Client: The target is a bacterial YhcH/YjgK/YiaL family protein.

Target sequence: MIVDTLANRHIYQSLSPRIATALAHLATTDFSQLPVGNYPLDGDNIFVIVNDYQTKPQSTEPFEVHQKYIDVQYVVSGEEEFGYLPLADQTPSKPYFDKHDYAEFDYESNKKNASYIQLKAGMFALFFPGDMHMPGTSDSPVAVRKVVIKVKI

Starting nanobody, numbered sequentially along its chain: EVQLLESGGGEVQPGGSLRLSCAASGFTLGSYQMSWYRQAPGKQREWVSIINPAGYTLYAESVKGRFTISRDNAKNTLYLQMSSLRAEDTAVYYCARQEIGRYGSYLPGGFAYWGQGTLVTVKP

Predicted starting complex, target first:
Amino acid sequence: MIVDTLANRHIYQSLSPRIATALAHLATTDFSQLPVGNYPLDGDNIFVIVNDYQTKPQSTEPFEVHQKYIDVQYVVSGEEEFGYLPLADQTPSKPYFDKHDYAEFDYESNKKNASYIQLKAGMFALFFPGDMHMPGTSDSPVAVRKVVIKVKI
Amino acid sequence: EVQLLESGGGEVQPGGSLRLSCAASGFTLGSYQMSWYRQAPGKQREWVSIINPAGYTLYAESVKGRFTISRDNAKNTLYLQMSSLRAEDTAVYYCARQEIGRYGSYLPGGFAYWGQGTLVTVKP
């Protein structure tokens, strides 16, 4: 898991060519002008998801993981907290579903082992396979515009 | 049950036109981002076009200016109008409903819902 400001993106460009492409896309695109939706950037290798939502209390949200794609999560406006812990031997509350590249883990069982981090406008997070993460939370509802770029491993 | 059924494929001469249809059932088509993909023999499936609920459209560079995605919400049907067809457009064409999850959690390109496809053959 990585958390940083977009201004520091150059530190992470050598991780992979697709991560470099995703970070450059974040730096060069005005996401305030794009409608909510999914936008292919490079075939099935890189997808861009623009989403608007209100944050929710932690106790209402599960942790999640992916196996085939890396998440590049970027806050355009608003702010949220995300929970993070390494995947080890936890039992999923929803088993991995290949079509969504997604598995789910119960909050109550995992909350004490997680770290919680603020993600503010202009910040991004990288979640690799094995990074359990619980995004989209705050104590009070906050309007968030978020970009999630899915990068194929 | 979500179902997608493509039709309108066939043989066509270079420079010709075809209109593909994708009949949707089990959901309201206009509430989801819908996509066309194609797969040529021996190649991976490639993205062709999208339309989102707001009516925003986007095209792969190889088809831009020649193909038009549209929908008829009253008929719950997605369309791909293809013109100026070339031999390289020969493929099986698929429509797909995109799933993203609440916070962009789901893989959009790993669609849970695909049609069976319709074959387009552009003669050399």
């Amino acid at each position: 898991m990585i958390v940083d400001t977009l201004a520091n993106r150059h530190i992470y460009q050598s991780l992979s060519p697709r991560i470099a492409t995703a970070l450059a896309h974040l730096a060069t695109t005005d996401f305030s002008q794009l409608p909510v939706g999914n936008y292919p950037l490079d075939g099935d290798n890189i997808f861009v998801i623009v989403n608007d939502y209100q944050t929710k209390p932690q106790s209402t949200e599960p942790f999640e993981v992916h196996q085939k794609y890396i998440d590049v999560q970027y806050v355009v406006s608003g702010e949220e907290e995300f929970g993070y812990l390494p995947l080890a031997d936890q039992t999923p509350s929803k088993p991995y579903f290949d079509k969504h590249d997604y598995a789910e883990f119960d909050y109550e069982s995992n909350k004490k082992n997680a770290s919680y981090i603020q993600l503010k406008a202009g910040m991004f997070a990288l979640f690799f396979p094995g990074d359990m993460h619980m995004p989209g939370t705050s104590d009070s509802p906050v309007a968030v515009r978020k970009v999630v770029i899915k990068v194929k491993i | 049950e979500v179902q997608l059924l493509e039709s309108g494929g066939g043989e066509v001469q270079p420079g010709g036109s075809l209109r593909l249809s994708c009949a949707a059932s089990g959901f309201t088509l206009g509430s989801y981002q819908m996509s066309w993909y194609r797969q040529a023999p021996g190649k991976q499936r490639e993205w062709v076009s999208i339309i989102n609920p707001a009516g925003y459209t986007l095209y792969a560079e190889s088809v831009k200016g020649r193909f038009t995605i549209s929908r008829d919400n009253a008929k719950n049907t997605l369309y791909l109008q293809m013109s100026s067809l070339r031999a390289e457009d020969t493929a099986v064409y698929y429509c797909a409903r995109q799933e993203i999850g609440r916070y962009g959690s789901y893989l959009p390109g790993g669609f849970a819902y695909w049609g069976q496809g319709t074959l387009v053959t552009v003669k050399p």

Consultant: The structures and changes in binding discussed here are all predictions, not measurements.

Client: Tell me if p.Gln98Ile/p.Tyr103His in the binder's CDR3 compromises binding.

Consultant: No, predicted binding is about the same, and the starting nanobody remains the parent sequence. Ile98 still touches target Asn38 but loses glutamine's hydrogen bond. His103 keeps tyrosine's hydrogen bond to target Glu61 and contact with Tyr53, while giving up Pro135 and Gly136. A new contact between binder Phe111 and target His100 may compensate.

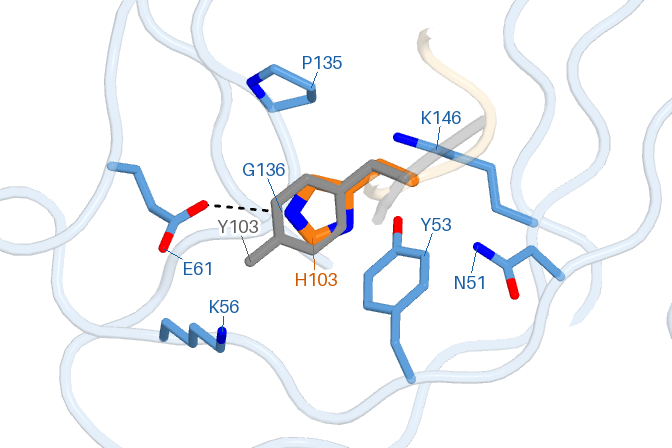
The p.Tyr103His change, with the old side chain gray, the new one orange, and target residues including Tyr53, Glu61 and Pro135 blue. These views use one predicted model apiece and draw its polar contacts as dashes; the text counts only contacts that most of the models share.

Client: Is binding preserved, improved, or reduced following p.Gly104Glu/p.Ser105Gly?

Consultant: Reduced, in the prediction, and the design cannot be placed reliably. In the parent sequence, CDR3 Gly104 grazes target Ile49, Asn51, Val148 and Lys150, while Ser105 hydrogen-bonds to target Glu64. Glutamate may crowd that spot, and glycine lacks serine's hydroxyl; either could be responsible.

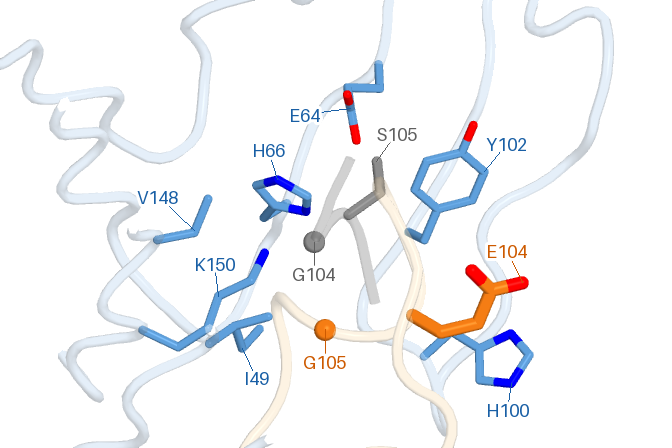
The p.Gly104Glu/p.Ser105Gly changes laid onto the earlier pose, near target Ile49, Glu64 and Lys150.

Client: Evaluate the effect of p.Tyr103Ile/p.Gly110Leu on affinity for the target.

Consultant: Predicted affinity decreases, with no dependable structure. Isoleucine cannot reproduce Tyr103's hydrogen bond to target Glu61 or its aromatic contact with Tyr53. Leucine adds bulk where binder Gly110 skims target Lys99 and His100, so the cause is ambiguous.

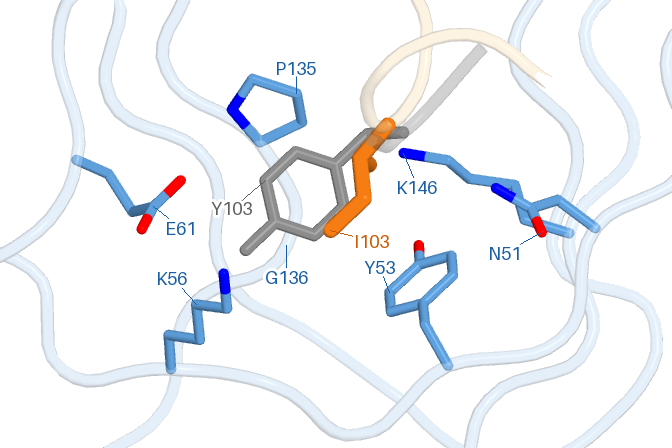
The p.Tyr103Ile change beside target Tyr53, Glu61, Pro135 and Gly136.

Client: Tell me if p.Gly101Pro compromises binding.

Consultant: It doesn't; it strengthens predicted binding, and this design becomes the parent sequence. CDR3 Gly101 has no consistent contact, whereas proline rests against target Ile49 and makes a backbone hydrogen bond to Asn51. Neighbouring binder Ile100 gains contact with target Val36, Gly37 and Asn51. Proline's ring probably stiffens the loop in a shape that suits these strands.

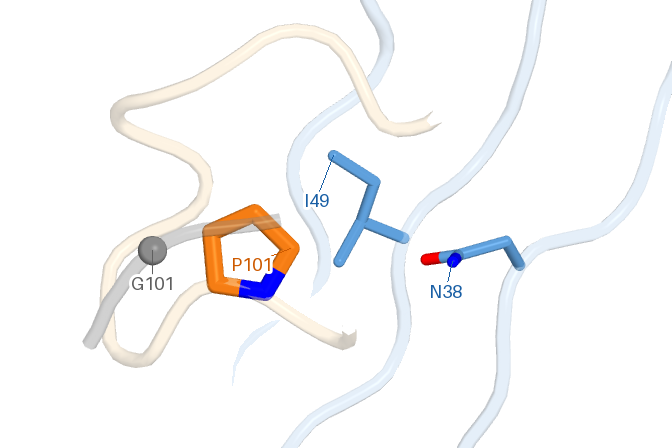
The p.Gly101Pro change beside target Asn38 and Ile49.

Client: Is binding preserved, improved, or reduced following p.Gln33Leu in CDR1?

Consultant: Greatly reduced, as computed, and the binder's placement becomes uncertain. Binder Gln33 lies against target Gly37 and Asn38 and hydrogen-bonds to the latter's backbone. Leucine's side chain cannot do that, and may leave a polar backbone group without a partner.

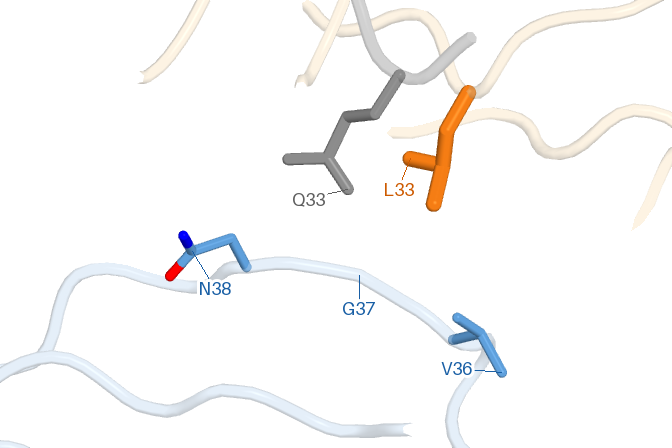
The p.Gln33Leu change beside target Val36, Gly37 and Asn38.

Client: Evaluate the effect of p.Ile100Asp/p.Pro108His on affinity.

Consultant: Predicted affinity falls sharply, without a trustworthy arrangement to inspect. In the parent sequence, Ile100 covers target Val36, Gly37 and Asn51, and Pro108 sits against target Asn38, Phe47 and Ile49. Burying aspartate's charge or a larger, polar histidine on this partly hydrophobic surface is probably costly.

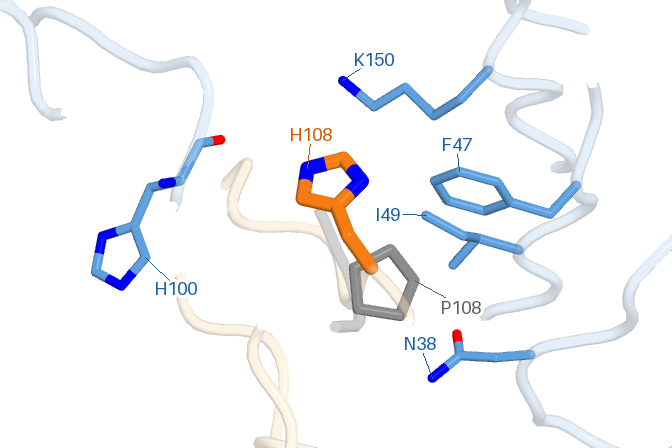
The p.Pro108His change laid onto the earlier pose, near target Asn38, Phe47 and Ile49.

Client: Tell me if p.Tyr56His/p.Pro108Lys compromises binding.

Consultant: Yes, modelled binding is compromised, and the new contacts are uncertain. CDR2 Tyr56 leans on target Leu34, Pro35 and Tyr39, a nonpolar patch that histidine may cover less well. Lys108 would bring a flexible, charged chain toward target Phe47 and Ile49. The two effects cannot be separated.

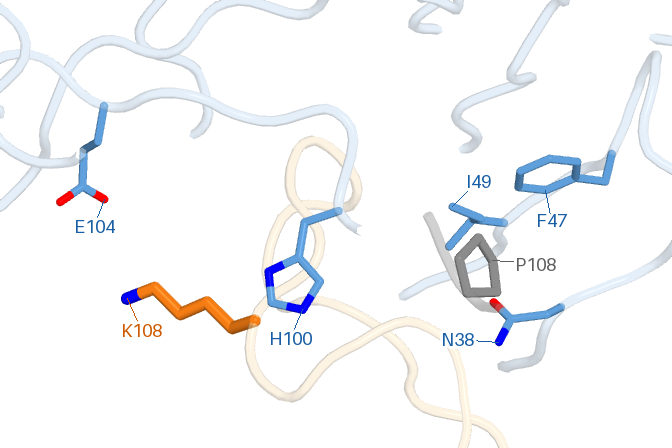
The p.Pro108Lys change laid onto the earlier pose, near target Phe47, Ile49 and His100.

Client: Is binding preserved, improved, or reduced following p.Leu107His?

Consultant: Reduced, according to the prediction. CDR3 Leu107 nestles among target Phe47, Tyr69, His100 and Asp101, its backbone hydrogen-bonded to that of His100. Histidine retains only Tyr69, now with a hydrogen bond, and binder Ile100, Arg102 and Tyr103 also lose contacts. The site appears to prefer a hydrophobic occupant.

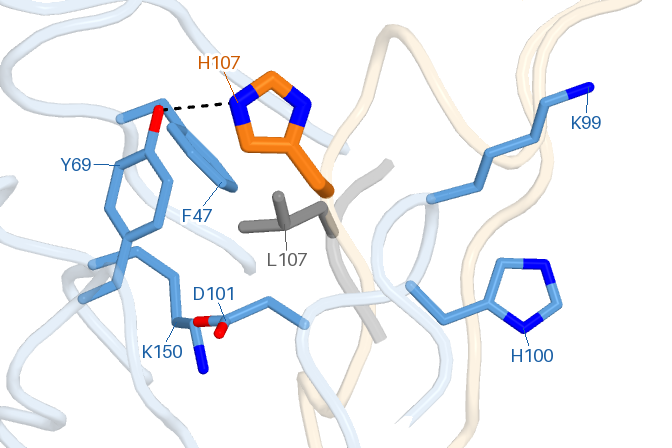
The p.Leu107His change among target Phe47, Tyr69, His100 and Asp101.

Client: Evaluate the effect of p.Ala54Asp/p.Gly109Glu on affinity.

Consultant: Predicted affinity increases, and both changes join the parent sequence. Neither old residue has a consistent contact; CDR2 Asp54 now brushes target Pro35, and CDR3 Glu109 just reaches target Lys99. Attraction to that lysine may help, but the contacts explain little, especially as binder Asn52 loses its hydrogen bond to target Val36's backbone and binder Phe111 leaves target His100.

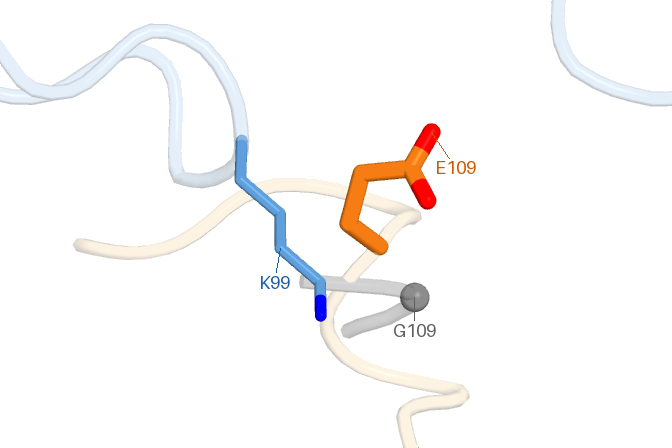
The p.Gly109Glu change beside target Lys99.

Client: Tell me if p.Thr57Ile/p.Phe111Leu compromises binding.

Consultant: It doesn't; predicted binding is much stronger, and both changes carry forward. CDR3 Leu111 settles against target His100, which phenylalanine does not steadily touch in the parent sequence. The smaller, branched side chain may fit more easily. Binder position 57, in CDR2, has no lasting contact before or after, so its share is unclear.

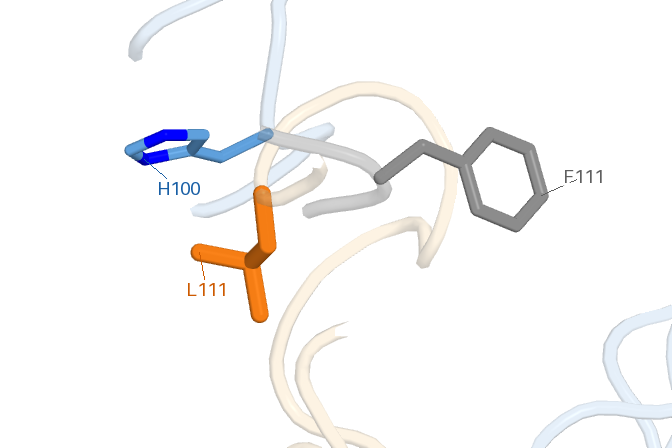
The p.Phe111Leu change beside target His100, with the old binder laid onto the new pose.

Client: Is binding preserved, improved, or reduced following p.Arg102Lys/p.Tyr103Leu?

Consultant: Greatly reduced, as modelled. Despite the like charges, binder Arg102 lies against target Lys56 as well as Tyr53, and hydrogen-bonds to Gln54's backbone and, through its own backbone, to Asn51. Lysine merely grazes Asn51. Leu103 keeps target Tyr53 but loses Glu61, Pro135 and Gly136. Together the changes seem to loosen this stretch of CDR3.

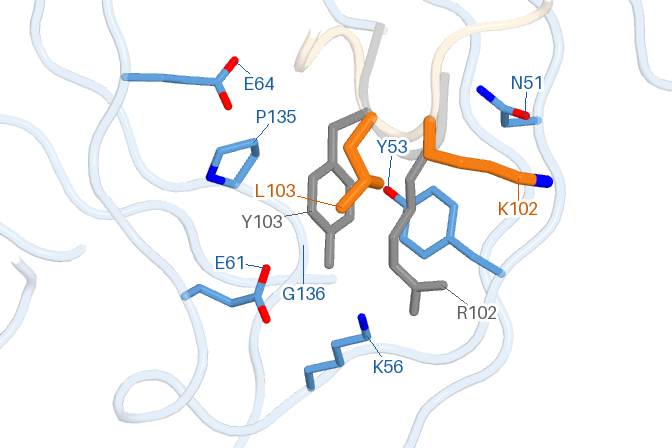
The p.Arg102Lys/p.Tyr103Leu changes near target Asn51, Tyr53, Lys56 and Glu61.

Client: Evaluate the effect of p.Leu58Lys/p.Tyr103Phe on affinity.

Consultant: Computed affinity drops steeply. Phe103 still meets target Tyr53, Pro135 and Gly136 but lacks the hydroxyl that bonds to Glu61, and binder Arg102 loses target Tyr53 and Gln54. In CDR2, Lys58 gives up leucine's faint contact with target Tyr39. The missing hydroxyl is a plausible cause, but the added charge may also matter.

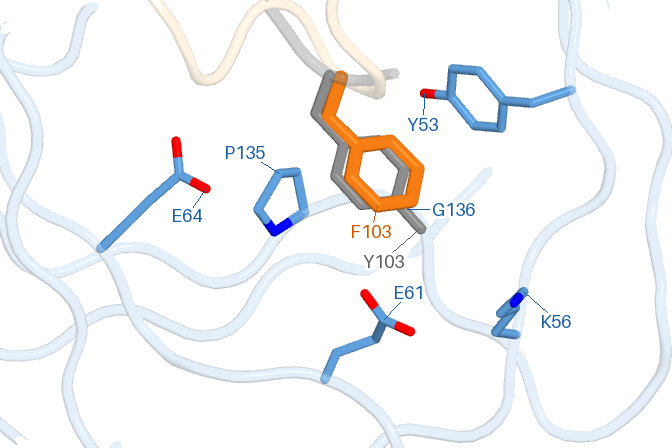
The p.Tyr103Phe change beside target Tyr53, Glu61, Pro135 and Gly136.

Client: Tell me if p.Leu111Phe compromises binding.

Consultant: Yes, predicted binding is weaker. Restoring phenylalanine removes the contact with target His100. Because binder Ile57 stays in place, this design shows that Leu111 itself contributes to the earlier predicted gain, though not necessarily all of it.

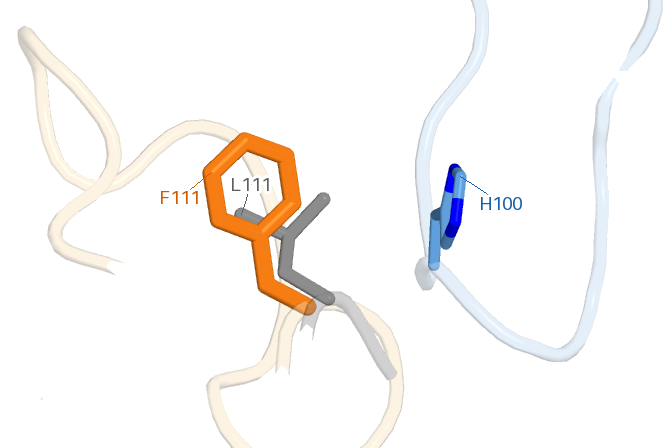
The p.Leu111Phe change beside target His100.

Client: Is binding preserved, improved, or reduced following p.Tyr56Asp/p.Leu58Glu?

Consultant: It is predicted to be far weaker, and no reliable complex emerges. The design swaps the ring against target Leu34, Pro35 and Tyr39, and the leucine near Tyr39, for carboxylates. These probably favor water over such a nonpolar patch, and may also repel binder Asp54.

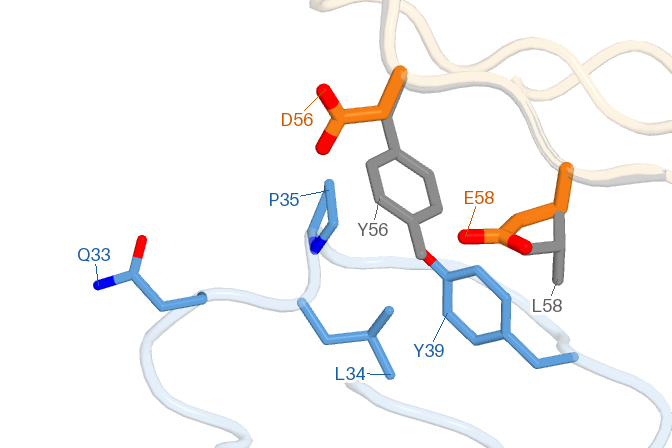
The p.Tyr56Asp/p.Leu58Glu changes laid onto the earlier pose, near target Leu34, Pro35 and Tyr39.

Client: Evaluate the effect of p.Leu107Gly on affinity.

Consultant: Expected affinity decreases. Glycine keeps the backbone hydrogen bond to target His100 but loses leucine's packing against Tyr69, His100 and Asp101. Nearby contacts rearrange, with binder Pro108 trading target Asn38 for Asp44 and Tyr69. Along with the histidine result, this suggests the position needs nonpolar bulk.

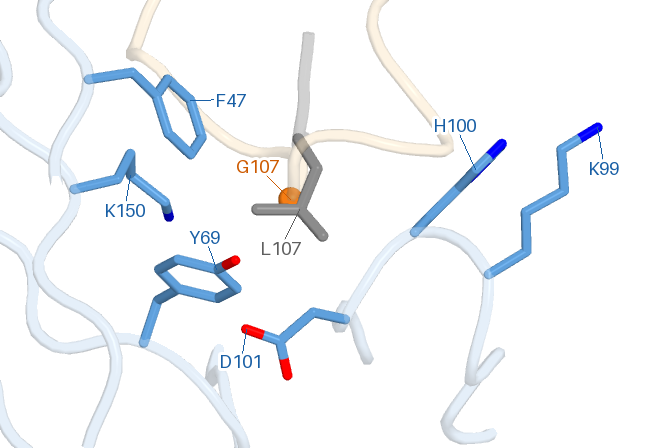
The p.Leu107Gly change among target Tyr69, His100 and Asp101.

Client: Tell me if p.Pro53Lys compromises binding.

Consultant: Yes, it does in the prediction. Neither residue at this CDR2 position steadily touches the target, so direct contacts don't explain it. Proline may support the loop's shape, since contacts disappear elsewhere: binder Gln33 with target Gly37, binder Tyr103's packing with target Glu61, and binder Gln98's hydrogen bond to target Asn38.

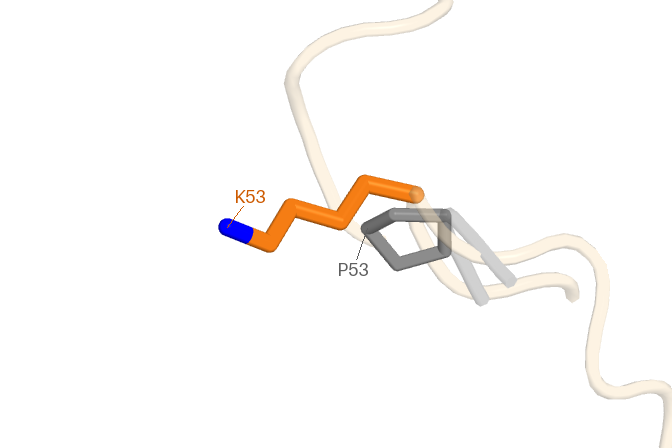
The p.Pro53Lys change, with no target residue close enough to be drawn.

Client: Is binding preserved, improved, or reduced following p.Tyr56Phe/p.Leu111Phe?

Consultant: Greatly reduced, as computed. Phe56 retains target Leu34, Pro35 and Tyr39, while Phe111 again loses target His100, although binder Gly110 gains a backbone hydrogen bond there. Binder Gln98 loses its bond to target Asn38. The drop exceeds that for p.Leu111Phe alone, hinting that Tyr56's hydroxyl matters, though its contacts don't show why.

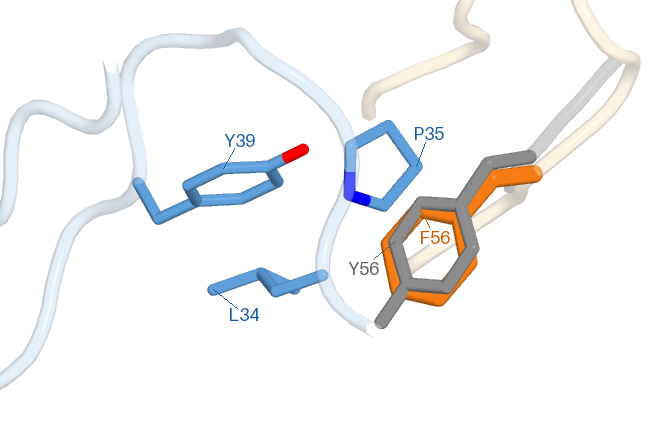
The p.Tyr56Phe change beside target Leu34, Pro35 and Tyr39.

Client: Evaluate the effect of p.Ser105Leu/p.Tyr106Phe on affinity.

Consultant: Predicted affinity decreases greatly. Leu105 touches target Glu64 and Tyr102 but cannot replace serine's hydrogen bond, perhaps leaving the carboxylate shielded without a partner. Phe106 keeps target His100 and loses Tyr102. Further along CDR3, hydrogen bonds to target Asn38 and Asn51 also disappear. Neither change can be blamed alone.

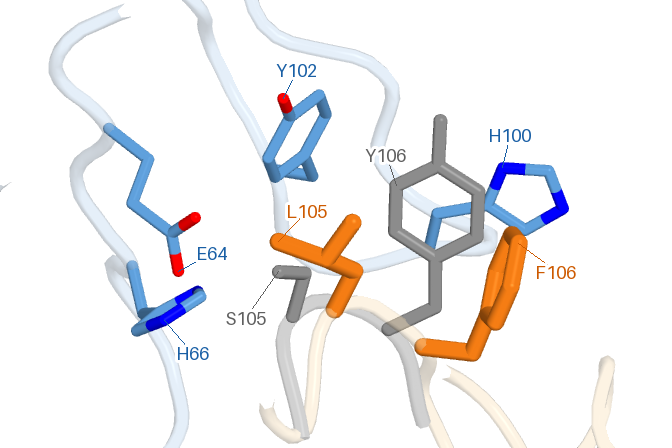
The p.Ser105Leu/p.Tyr106Phe changes near target Glu64, His66, His100 and Tyr102.

Client: Which design is best overall?

Consultant: The one carrying p.Ala54Asp/p.Thr57Ile/p.Gly101Pro/p.Gly109Glu/p.Phe111Leu. It is predicted to bind far better than the starting nanobody, with moderate confidence in its modelled interface.

Its sequence: EVQLLESGGGEVQPGGSLRLSCAASGFTLGSYQMSWYRQAPGKQREWVSIINPDGYILYAESVKGRFTISRDNAKNTLYLQMSSLRAEDTAVYYCARQEIPRYGSYLPEGLAYWGQGTLVTVKP

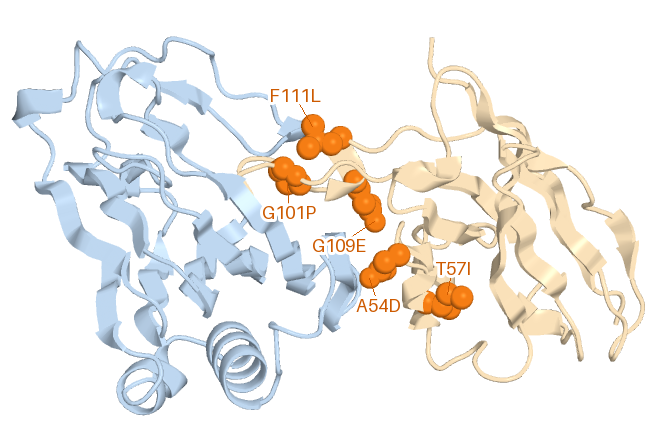
The whole final complex, with the target pale blue, the binder pale orange, and side chains that differ from the start as orange spheres.

Client: What does this target want from a binder?

Consultant: The predictions favor an interface carried mainly by CDR3. The clearest evidence supports a rigid Pro101 against target Ile49, a hydrophobic Leu107 by target Tyr69 and His100, and leucine over phenylalanine at binder position 111. Outside that loop, they favor Gln33's amide against the backbone of target Asn38, and keeping binder Pro53.

Paired changes suggest, less firmly, nonpolar Ile100 and Pro108 over the target's strands, Tyr56 on the patch around target Pro35, Arg102 along target Tyr53, and Tyr106 by target Tyr102. They also point to a small residue at binder position 104, and hydrogen-bond donors at 103 and 105 for target Glu61 and Glu64. Binder Asp54 and Glu109 are favored as a pair, while Ile57's role is unresolved.

The predictions argue against placing charges on the nonpolar patches, removing hydrogen-bond partners from the target's polar groups, and assuming that a similar-looking side chain will serve equally well.